# A nanobody against an actinomycete universal stress protein

A helical tryptophan was the most distinctive residue of this site on a universal stress protein from an Actinomycetes bacterium. The structures here were modelled, and every outcome came from a computed assessment of the interface, not from measured affinity.

Target sequence: MTTTLETGKRGTVSEIIVGIDGSKSSIEAASWAYAEAALRGSDLRLLCVFQSPAVWLGMGEALGSVSSATVSGEELTNYATETIESVLATITQKLNVNVIKDAQQGHPGDVLVNRSRDADLLVLGSKGHSDVGSILVGSVVMHCVHHASCPVVVIPHHKK

Starting nanobody (VHH): QVQLVESGGGLVQAGGSLRLSCAASGLTIPPLLMGWFRQAPGKEREFVAAIFRDGKALYADSVKGRFTISRDNSKNTQYLQMNSLKPEDTAVYYCAAAPGFMGLGPSDFDYWGQGTQVTVSS

Structure prediction before any mutation:
């Protein structure tokens, strides 16, 4: 929705970004962000970030040696897109929201911070452990909270 | 609650074979990536093999050609067939799973089993 409420950015649609990794936490974050995008009349960008083959090859002592010839960048992009689609499929609400599926290569924290410059809101799920009833904030979330260029919403783990 | 349970470890002579299994429960979506890591005494946990939901497999060079990973998505279970075992394969083997793909380091996997001992005698 390009509205008269957006002073100084004529023709620009506001955008909410949600970070997606396929976890239950990111599913809950995506559901929240979808409803919020509908309320604001914003686009919703489902952003899944995956690491490049060059990064894994540089981690030799921790990972051992893995040949980059076994997985292409195109395959990795497709796996990331599949993750986004799986998360989107869990959203049962039918609201009028323009959804953008975005698979990006790079360090998750850096990519999310960089993309926050063009977003009105960054939504993240917290990463969880088997520690029932607690909310653990992962390193990506902490990086985004410290460095993002827009407000950050952190959706806590679902409690039973 | 997500639980990963390994089985199939044990003692085997060099040149022998073992088949490890890992059953996952409590997952909402079949994980995009399932895999195995191992940790020998005094060493850091290292990547062994991983398999994507579509069956594409990745292997550490040290095990390529000897180990085969597979998965059954209907049971959320993965398997590691280990052939031509060597004493240097002796380690605790950990099952791991990740909902999405971030990389192949230990920090890139969200869920872990308790580990199963594999000992290869010379």
């Amino acid at each position: 929705m390009t509205t008269t409420l957006e002073t100084g950015k004529r023709g620009t649609v506001s955008e909410i970004i949600v970070g997606i990794d396929g976890s239950k936490s990111s599913i809950e974050a995506a559901s929240w962000a979808y409803a919020e995008a509908a309320l604001r009349g914003s686009d919703l960008r489902l952003l899944c970030v995956f690491q490049s083959p060059a990064v894994w090859l540089g981690m030799g002592e921790a990972l051992g040696s893995v040949s980059s010839a076994t997985v292409s960048g195109e395959e990795l992009t497709n796996y990331a897109t599949e993750t986004i689609e799986s998360v989107l499929a869990t959203i049962t609400q039918k609201l009028n929201v323009n959804v953008i599926k975005d698979a990006q290569q790079g360090h998750p924290g850096d990519v999310l911070v960089n993309r926050s410059r063009d977003a009105d809101l960054l939504v993240l799920g917290s990463k969880g452990h088997s520690d029932v009833g607690s909310i653990l904030v992962g390193s990506v979330v902490m990086h985004c909270v410290h460095h993002a260029s827009c407000p950050v919403v952190v959706i806590p783990h679902h409690k039973k | 609650q997500v639980q990963l349970v390994e089985s199939g470890g044990g003692l085997v002579q060099a040149g022998g074979s073992l088949r490890l299994s890992c059953a996952a429960s409590g997952l909402t979506i079949p994980p995009l990536l399932m895999g195995w890591f191992r940790q020998a005494p005094g060493k850091e946990r290292e990547f062994v093999a991983a398999i994507f939901r579509d069956g594409k497999a990745l292997y550490a060079d040290s095990v390529k050609g000897r180990f085969t990973i597979s998965r059954d998505n209907s049971k959320n279970t993965q398997y590691l067939q280990m052939n031509s075992l060597k004493p240097e394969d002796t380690a605790v083997y950990y099952c791991a799973a990740a909902p999405g793909f971030m990389g192949l380091g230990p920090s890139d996997f969200d869920y872990w089993g308790q580990g199963t001992q594999v000992t290869v005698s010379s």

Numbering ran sequentially along each chain, without an antibody scheme. Initially, the binder's CDR3 lay against that tryptophan, target W56, while CDR2 met target E75, Y79 and E82. Framework D61 hydrogen-bonded to target S65. Each candidate carried replacements in the binder and was compared with the reference, the best design up to that point.

## F101->P

In CDR3, F101 rested against target W56 and L76. Adding F101->P was predicted to tighten binding, and this candidate became the reference. Proline nestled against target C48, F50 and A80 and formed a backbone hydrogen bond with W56, which binder L33 and F52 now also touched. The compact ring probably let the loop seat more closely.

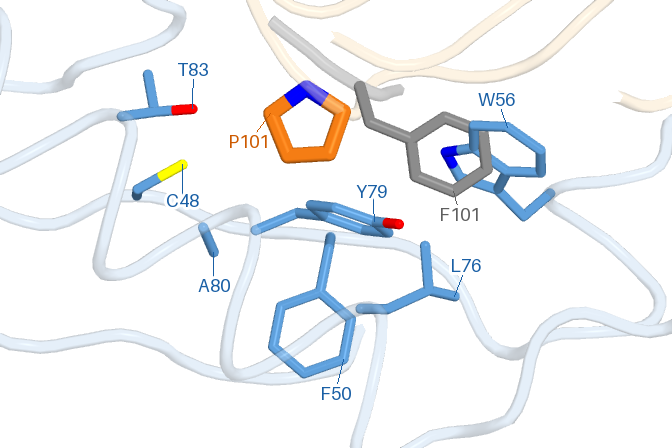
F101->P near target F50, W56 and A80, with the old side chain gray, the new one orange and target residues blue. Each close-up shows one of several predicted models, with close polar atoms joined by dashes; the text counts only contacts that most of the models share.

## F52->W and G100->L

F52 in CDR2 contacted target W56 and Y79, while G100 in CDR3 shared a backbone hydrogen bond with target D21. Judged against the reference, the pair greatly diminished predicted binding. No reliable pose emerged. Either enlargement could have crowded the interface.

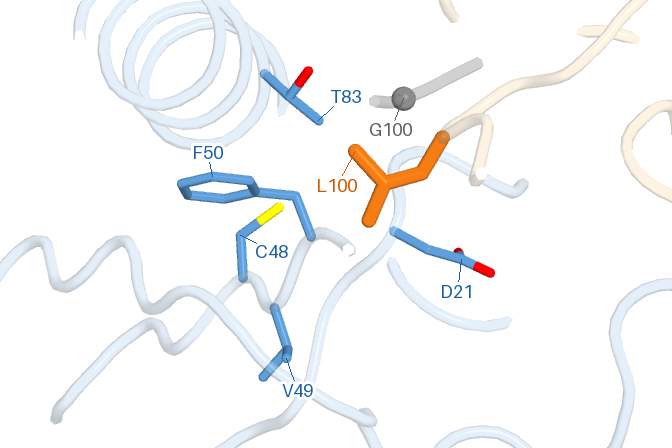
G100->L near target D21, V49 and T83.

## G103->M

G103 in CDR3 only grazed target W56. The G103->M candidate engaged the target far less strongly in the model. Methionine found no stable partner, the pose moved, and hydrogen bonds from binder D61 to target S65 and binder P101 to target W56 disappeared. The loop may have needed glycine's small size or backbone freedom.

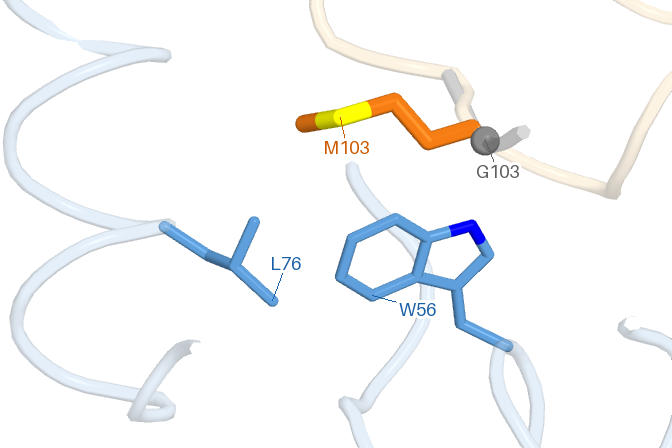
G103->M near target W56 and L76.

## I29->Y and P101->V

I29 in CDR1 lay against target I27, S86, V87 and T90; P101 met target C48, F50, W56 and A80. This candidate's predicted affinity seemed about the same, so the reference stayed. Tyrosine kept only S86 and T90, while valine retained the backbone bond to W56 and touched Y79 and A80. Valine plausibly suited this compact space too, though opposing effects could have cancelled.

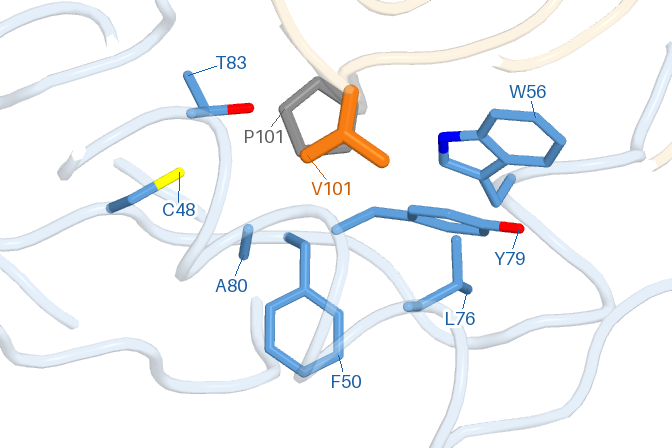
P101->V near target W56, Y79 and A80.

## D110->Q

D110 in CDR3 formed a salt bridge with target K127 but sat near the like-charged target D21. Introducing D110->Q raised predicted binding and was carried forward. Glutamine settled against target S23 and H129. Relief of repulsion, with a side chain that remained polar, probably outweighed the lost salt bridge.

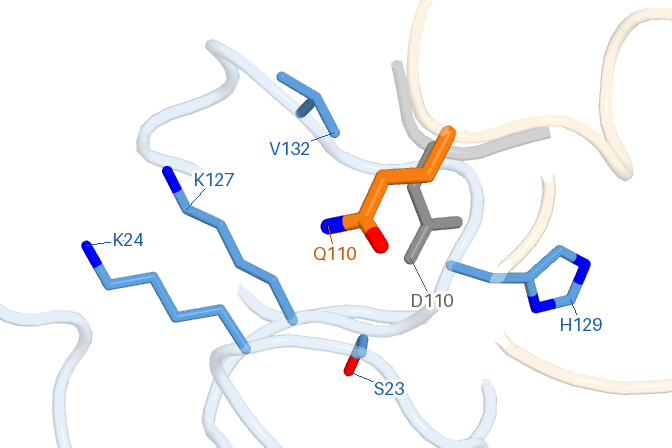
D110->Q near target S23, K127 and H129.

## G103->E

G103 had only brushed target W56. The G103->E candidate was a far worse predicted binder than the reference. Glutamate scarcely reached target Q51, and binder P101 lost its backbone bond to target W56. As with methionine, adding a side chain appeared to disturb the loop.

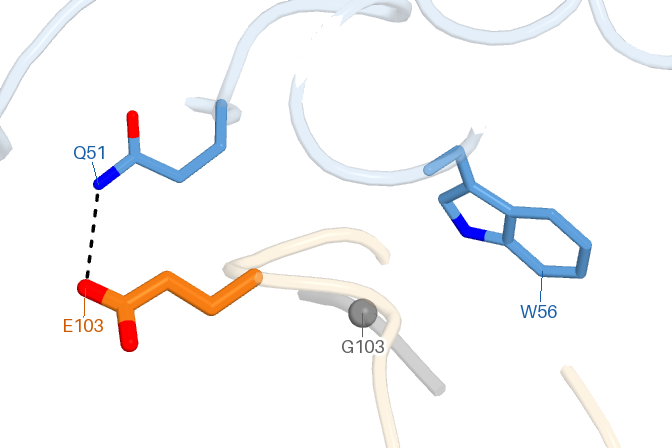
G103->E near target Q51 and W56.

## G103->V

The same glycine, at the edge of target W56, was changed to valine. Adding G103->V was expected to weaken binding sharply. The binder shifted, valine skimmed target D21, and binder D61 lost hydrogen bonds to target S65 and S67. Flexible, charged and branched replacements had all fared poorly, suggesting a need for glycine itself.

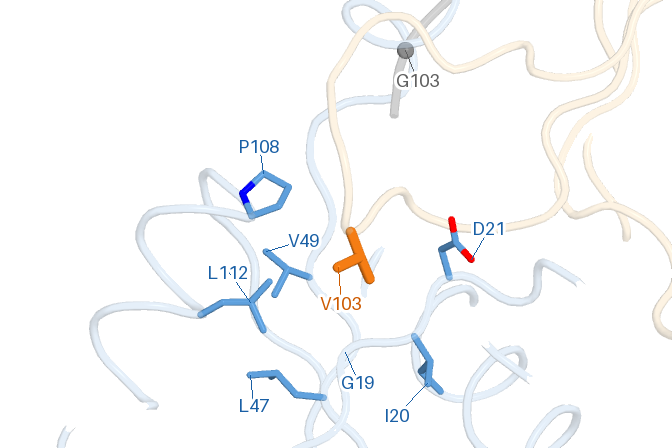
G103->V near target D21, V49 and P108, with the two binder models superposed.

## T28->E

T28 in CDR1 touched target I27 and T90. Against the reference, T28->E made essentially no difference to predicted binding and was not kept. Glutamate retained I27 but formed no salt bridge with nearby target K24. The contact with T90 apparently mattered little.

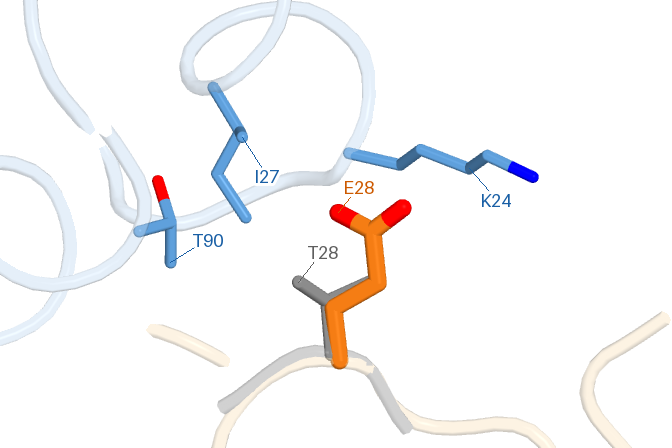
T28->E near target K24, I27 and T90.

## R53->H and Y59->N

In CDR2, R53 formed a salt bridge with target E82, and Y59 lightly touched target S65 and V66. The modelled candidate engaged the target much less strongly. Its placement was uncertain. Histidine, shorter and mostly neutral, would struggle to preserve the bridge, but Y59->N could also have contributed.

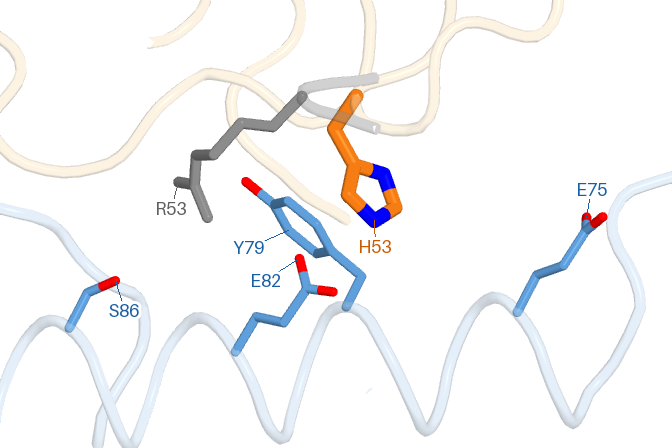
R53->H near target Y79 and E82.

## R53->F and L104->I

R53 paired with target E82, while L104 in CDR3 leaned on target W56. This candidate's computed affinity appeared far lower, and no dependable pose was found. Both arginine replacements removed a positive charge, which was consistent with a valuable salt bridge, although neither was tested alone.

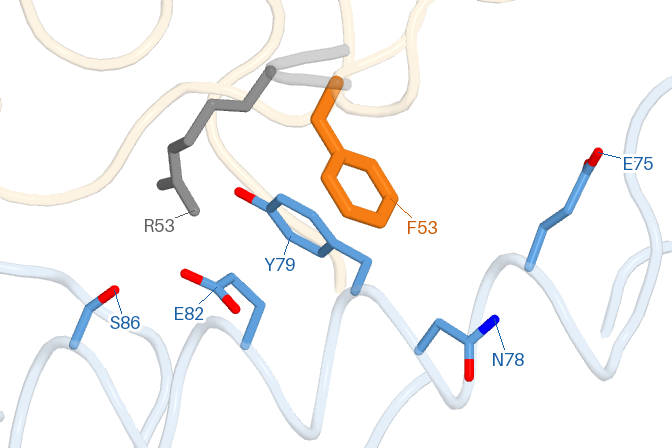
R53->F near target Y79 and E82.

## F109->V

F109 in CDR3 made only marginal contact with target H129. Introducing F109->V lowered predicted binding steeply and left the pose unresolved. So faint a contact did not explain the loss; the aromatic ring may have supported the binder's own loop.

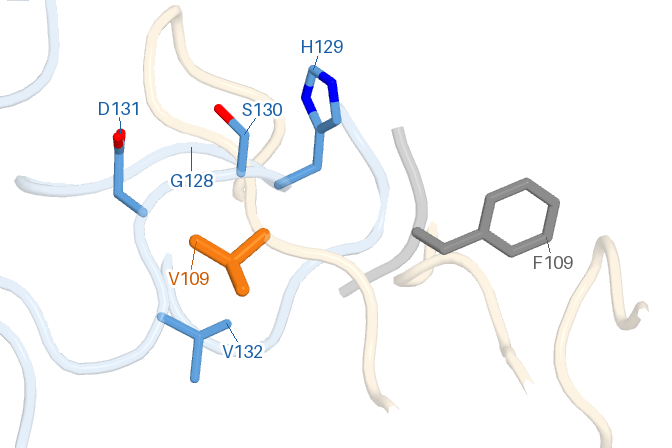
F109->V near target H129 and S130, with the candidate overlaid on the reference pose.

## G100->E

In the current reference, G100 just brushed target D21 and T83. The G100->E candidate was predicted to be a much worse binder. Glutamate pressed against target D21 and H129, while binder M102 lost D21. Like charges may have repelled, though the earlier leucine candidate also allowed a simpler reading: too little room.

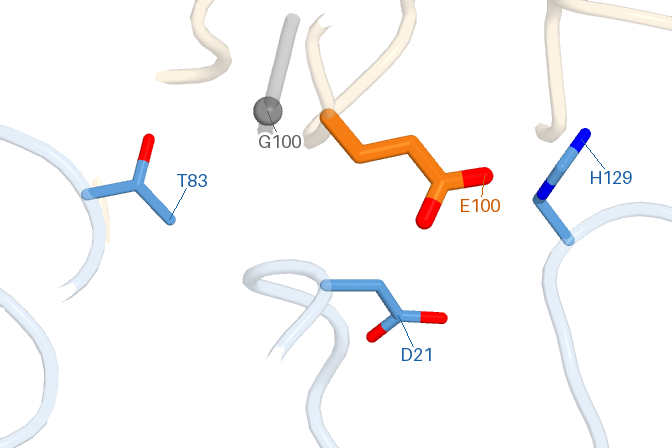
G100->E near target D21, T83 and H129.

## M102->P

M102 in CDR3 lay against target D21 and H129. Adding M102->P was expected to make binding weaker. Proline met target W56 instead, the pose changed, and binder D61 lost its hydrogen bonds to target S67. A second consecutive proline probably constrained the loop while sacrificing methionine's reach.

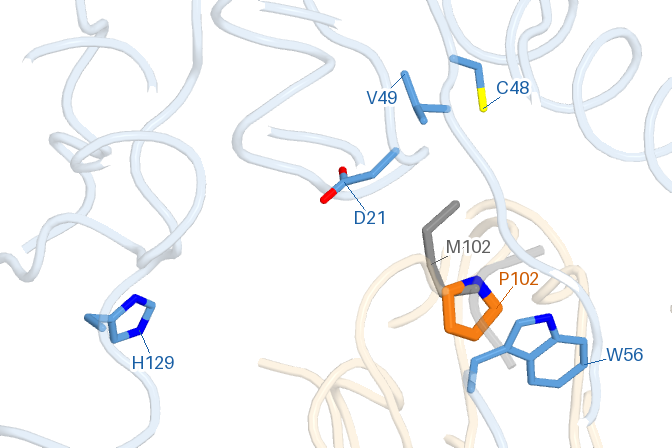
M102->P near target D21, W56 and H129.

## P101->R

P101 contacted target Y79 and A80 and made a backbone bond with W56. Judged against the reference, P101->R greatly diminished modelled binding. Arginine only skimmed target D21, V49 and P108, and the backbone bond to W56 passed to binder M102. A long, charged side chain seemed ill suited to a largely nonpolar space that had accommodated proline and valine.

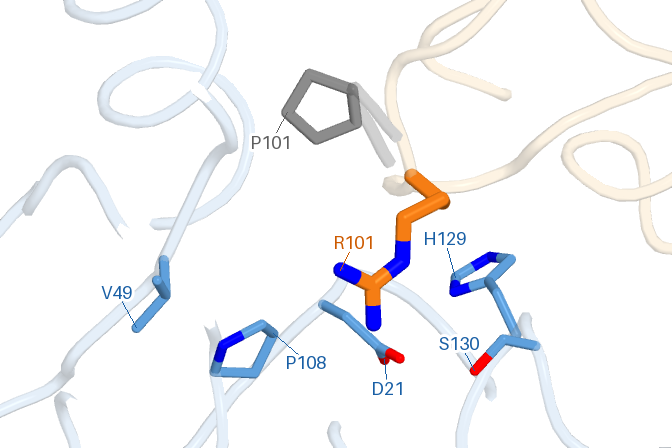
P101->R near target D21, V49 and P108, with the two binder models superposed.

## F52->Y and L104->F

F52 touched target W56 and Y79, and L104 also rested on W56. This candidate was computed to engage the target far less strongly. Tyrosine kept Y79 but exchanged W56 for target V71, while phenylalanine stayed on W56. Binder L58 lost W56, and binder D61 lost its bonds to target S67. Extra bulk may have disturbed the fit around the tryptophan, but neither replacement was isolated.

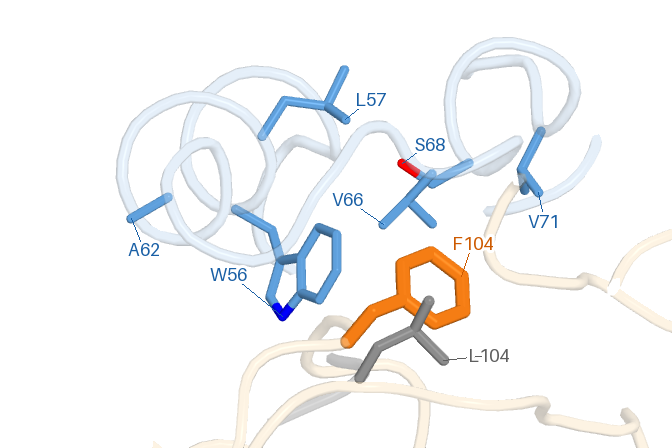
L104->F near target W56, L57 and V66.

## T28->P and A98->S

T28 touched target I27 and T90; A98 in CDR3 had no consistent target contact. The candidate's predicted affinity was higher, and it became the reference. Proline lay against target K24 and I27, serine stayed off the target, and binder P99 gained a backbone hydrogen bond with target T83. Proline may have stiffened CDR1, or serine may have adjusted CDR3; their contributions could not be separated.

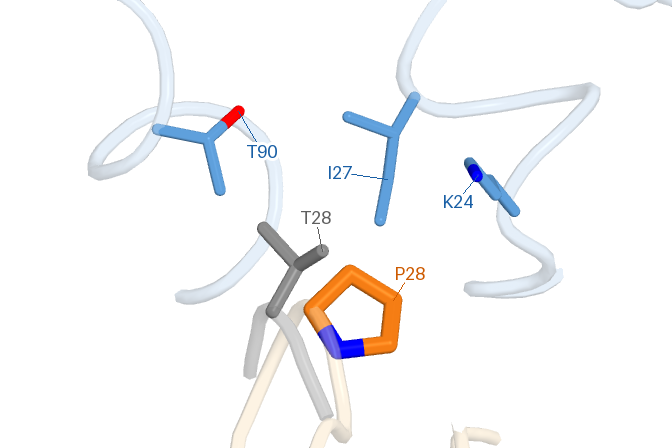
T28->P near target K24, I27 and T90.

## L104->M and Y111->R

L104 held target W56 through side-chain contact and a backbone hydrogen bond, while Y111 in CDR3 grazed target K24. Introducing both replacements lowered predicted binding substantially. Methionine preserved those interactions and added target L57, while arginine just reached target D131. Binder I29 lost target V87, and binder D61 lost target V66 and a bond to S68. The local contacts did not explain so large a decline.

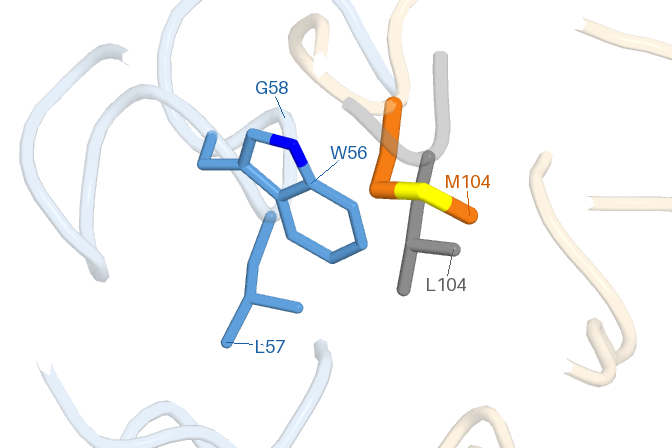
L104->M near target W56 and L57.

## The resulting design

The best design combined T28->P, A98->S, F101->P and D110->Q. Its predicted binding was far better than the start's, and its interface was modelled with confidence.

Final sequence: QVQLVESGGGLVQAGGSLRLSCAASGLPIPPLLMGWFRQAPGKEREFVAAIFRDGKALYADSVKGRFTISRDNSKNTQYLQMNSLKPEDTAVYYCAASPGPMGLGPSDFQYWGQGTQVTVSS

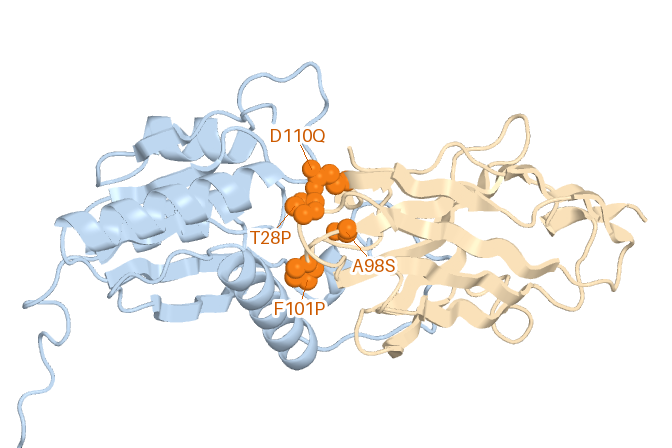
The final complex, with the target pale blue, the binder pale orange and side chains that differ from the start as orange spheres.

## What the predictions favored

The predictions favored a close nonpolar fit around target W56, supplied by binder L33, F52, L58 and L104, with backbone hydrogen bonds from P101 and L104. Position 101 suited a compact nonpolar residue, preferably proline, beside target Y79 and A80. Position 110 did better with neutral glutamine near target D21, and M102 reached both D21 and target H129.

Polar contacts persisted around this core. Binder R53 and K56 paired with target E82 and E75, binder D54 bonded to target Y79, and binder D61 held the target loop from S65 to S68. In CDR1, P28 and I29 covered target I27. These roles were mostly inferred from the structures, without single replacements to test them.

The predictions argued against side chains at binder G100 and G103, arginine at 101, proline at 102 and shrinking F109 to valine. Changes to F52, R53 and L104 also fared poorly, though only in pairs. Even residues with little target contact could be costly to replace, probably because they shaped CDR3.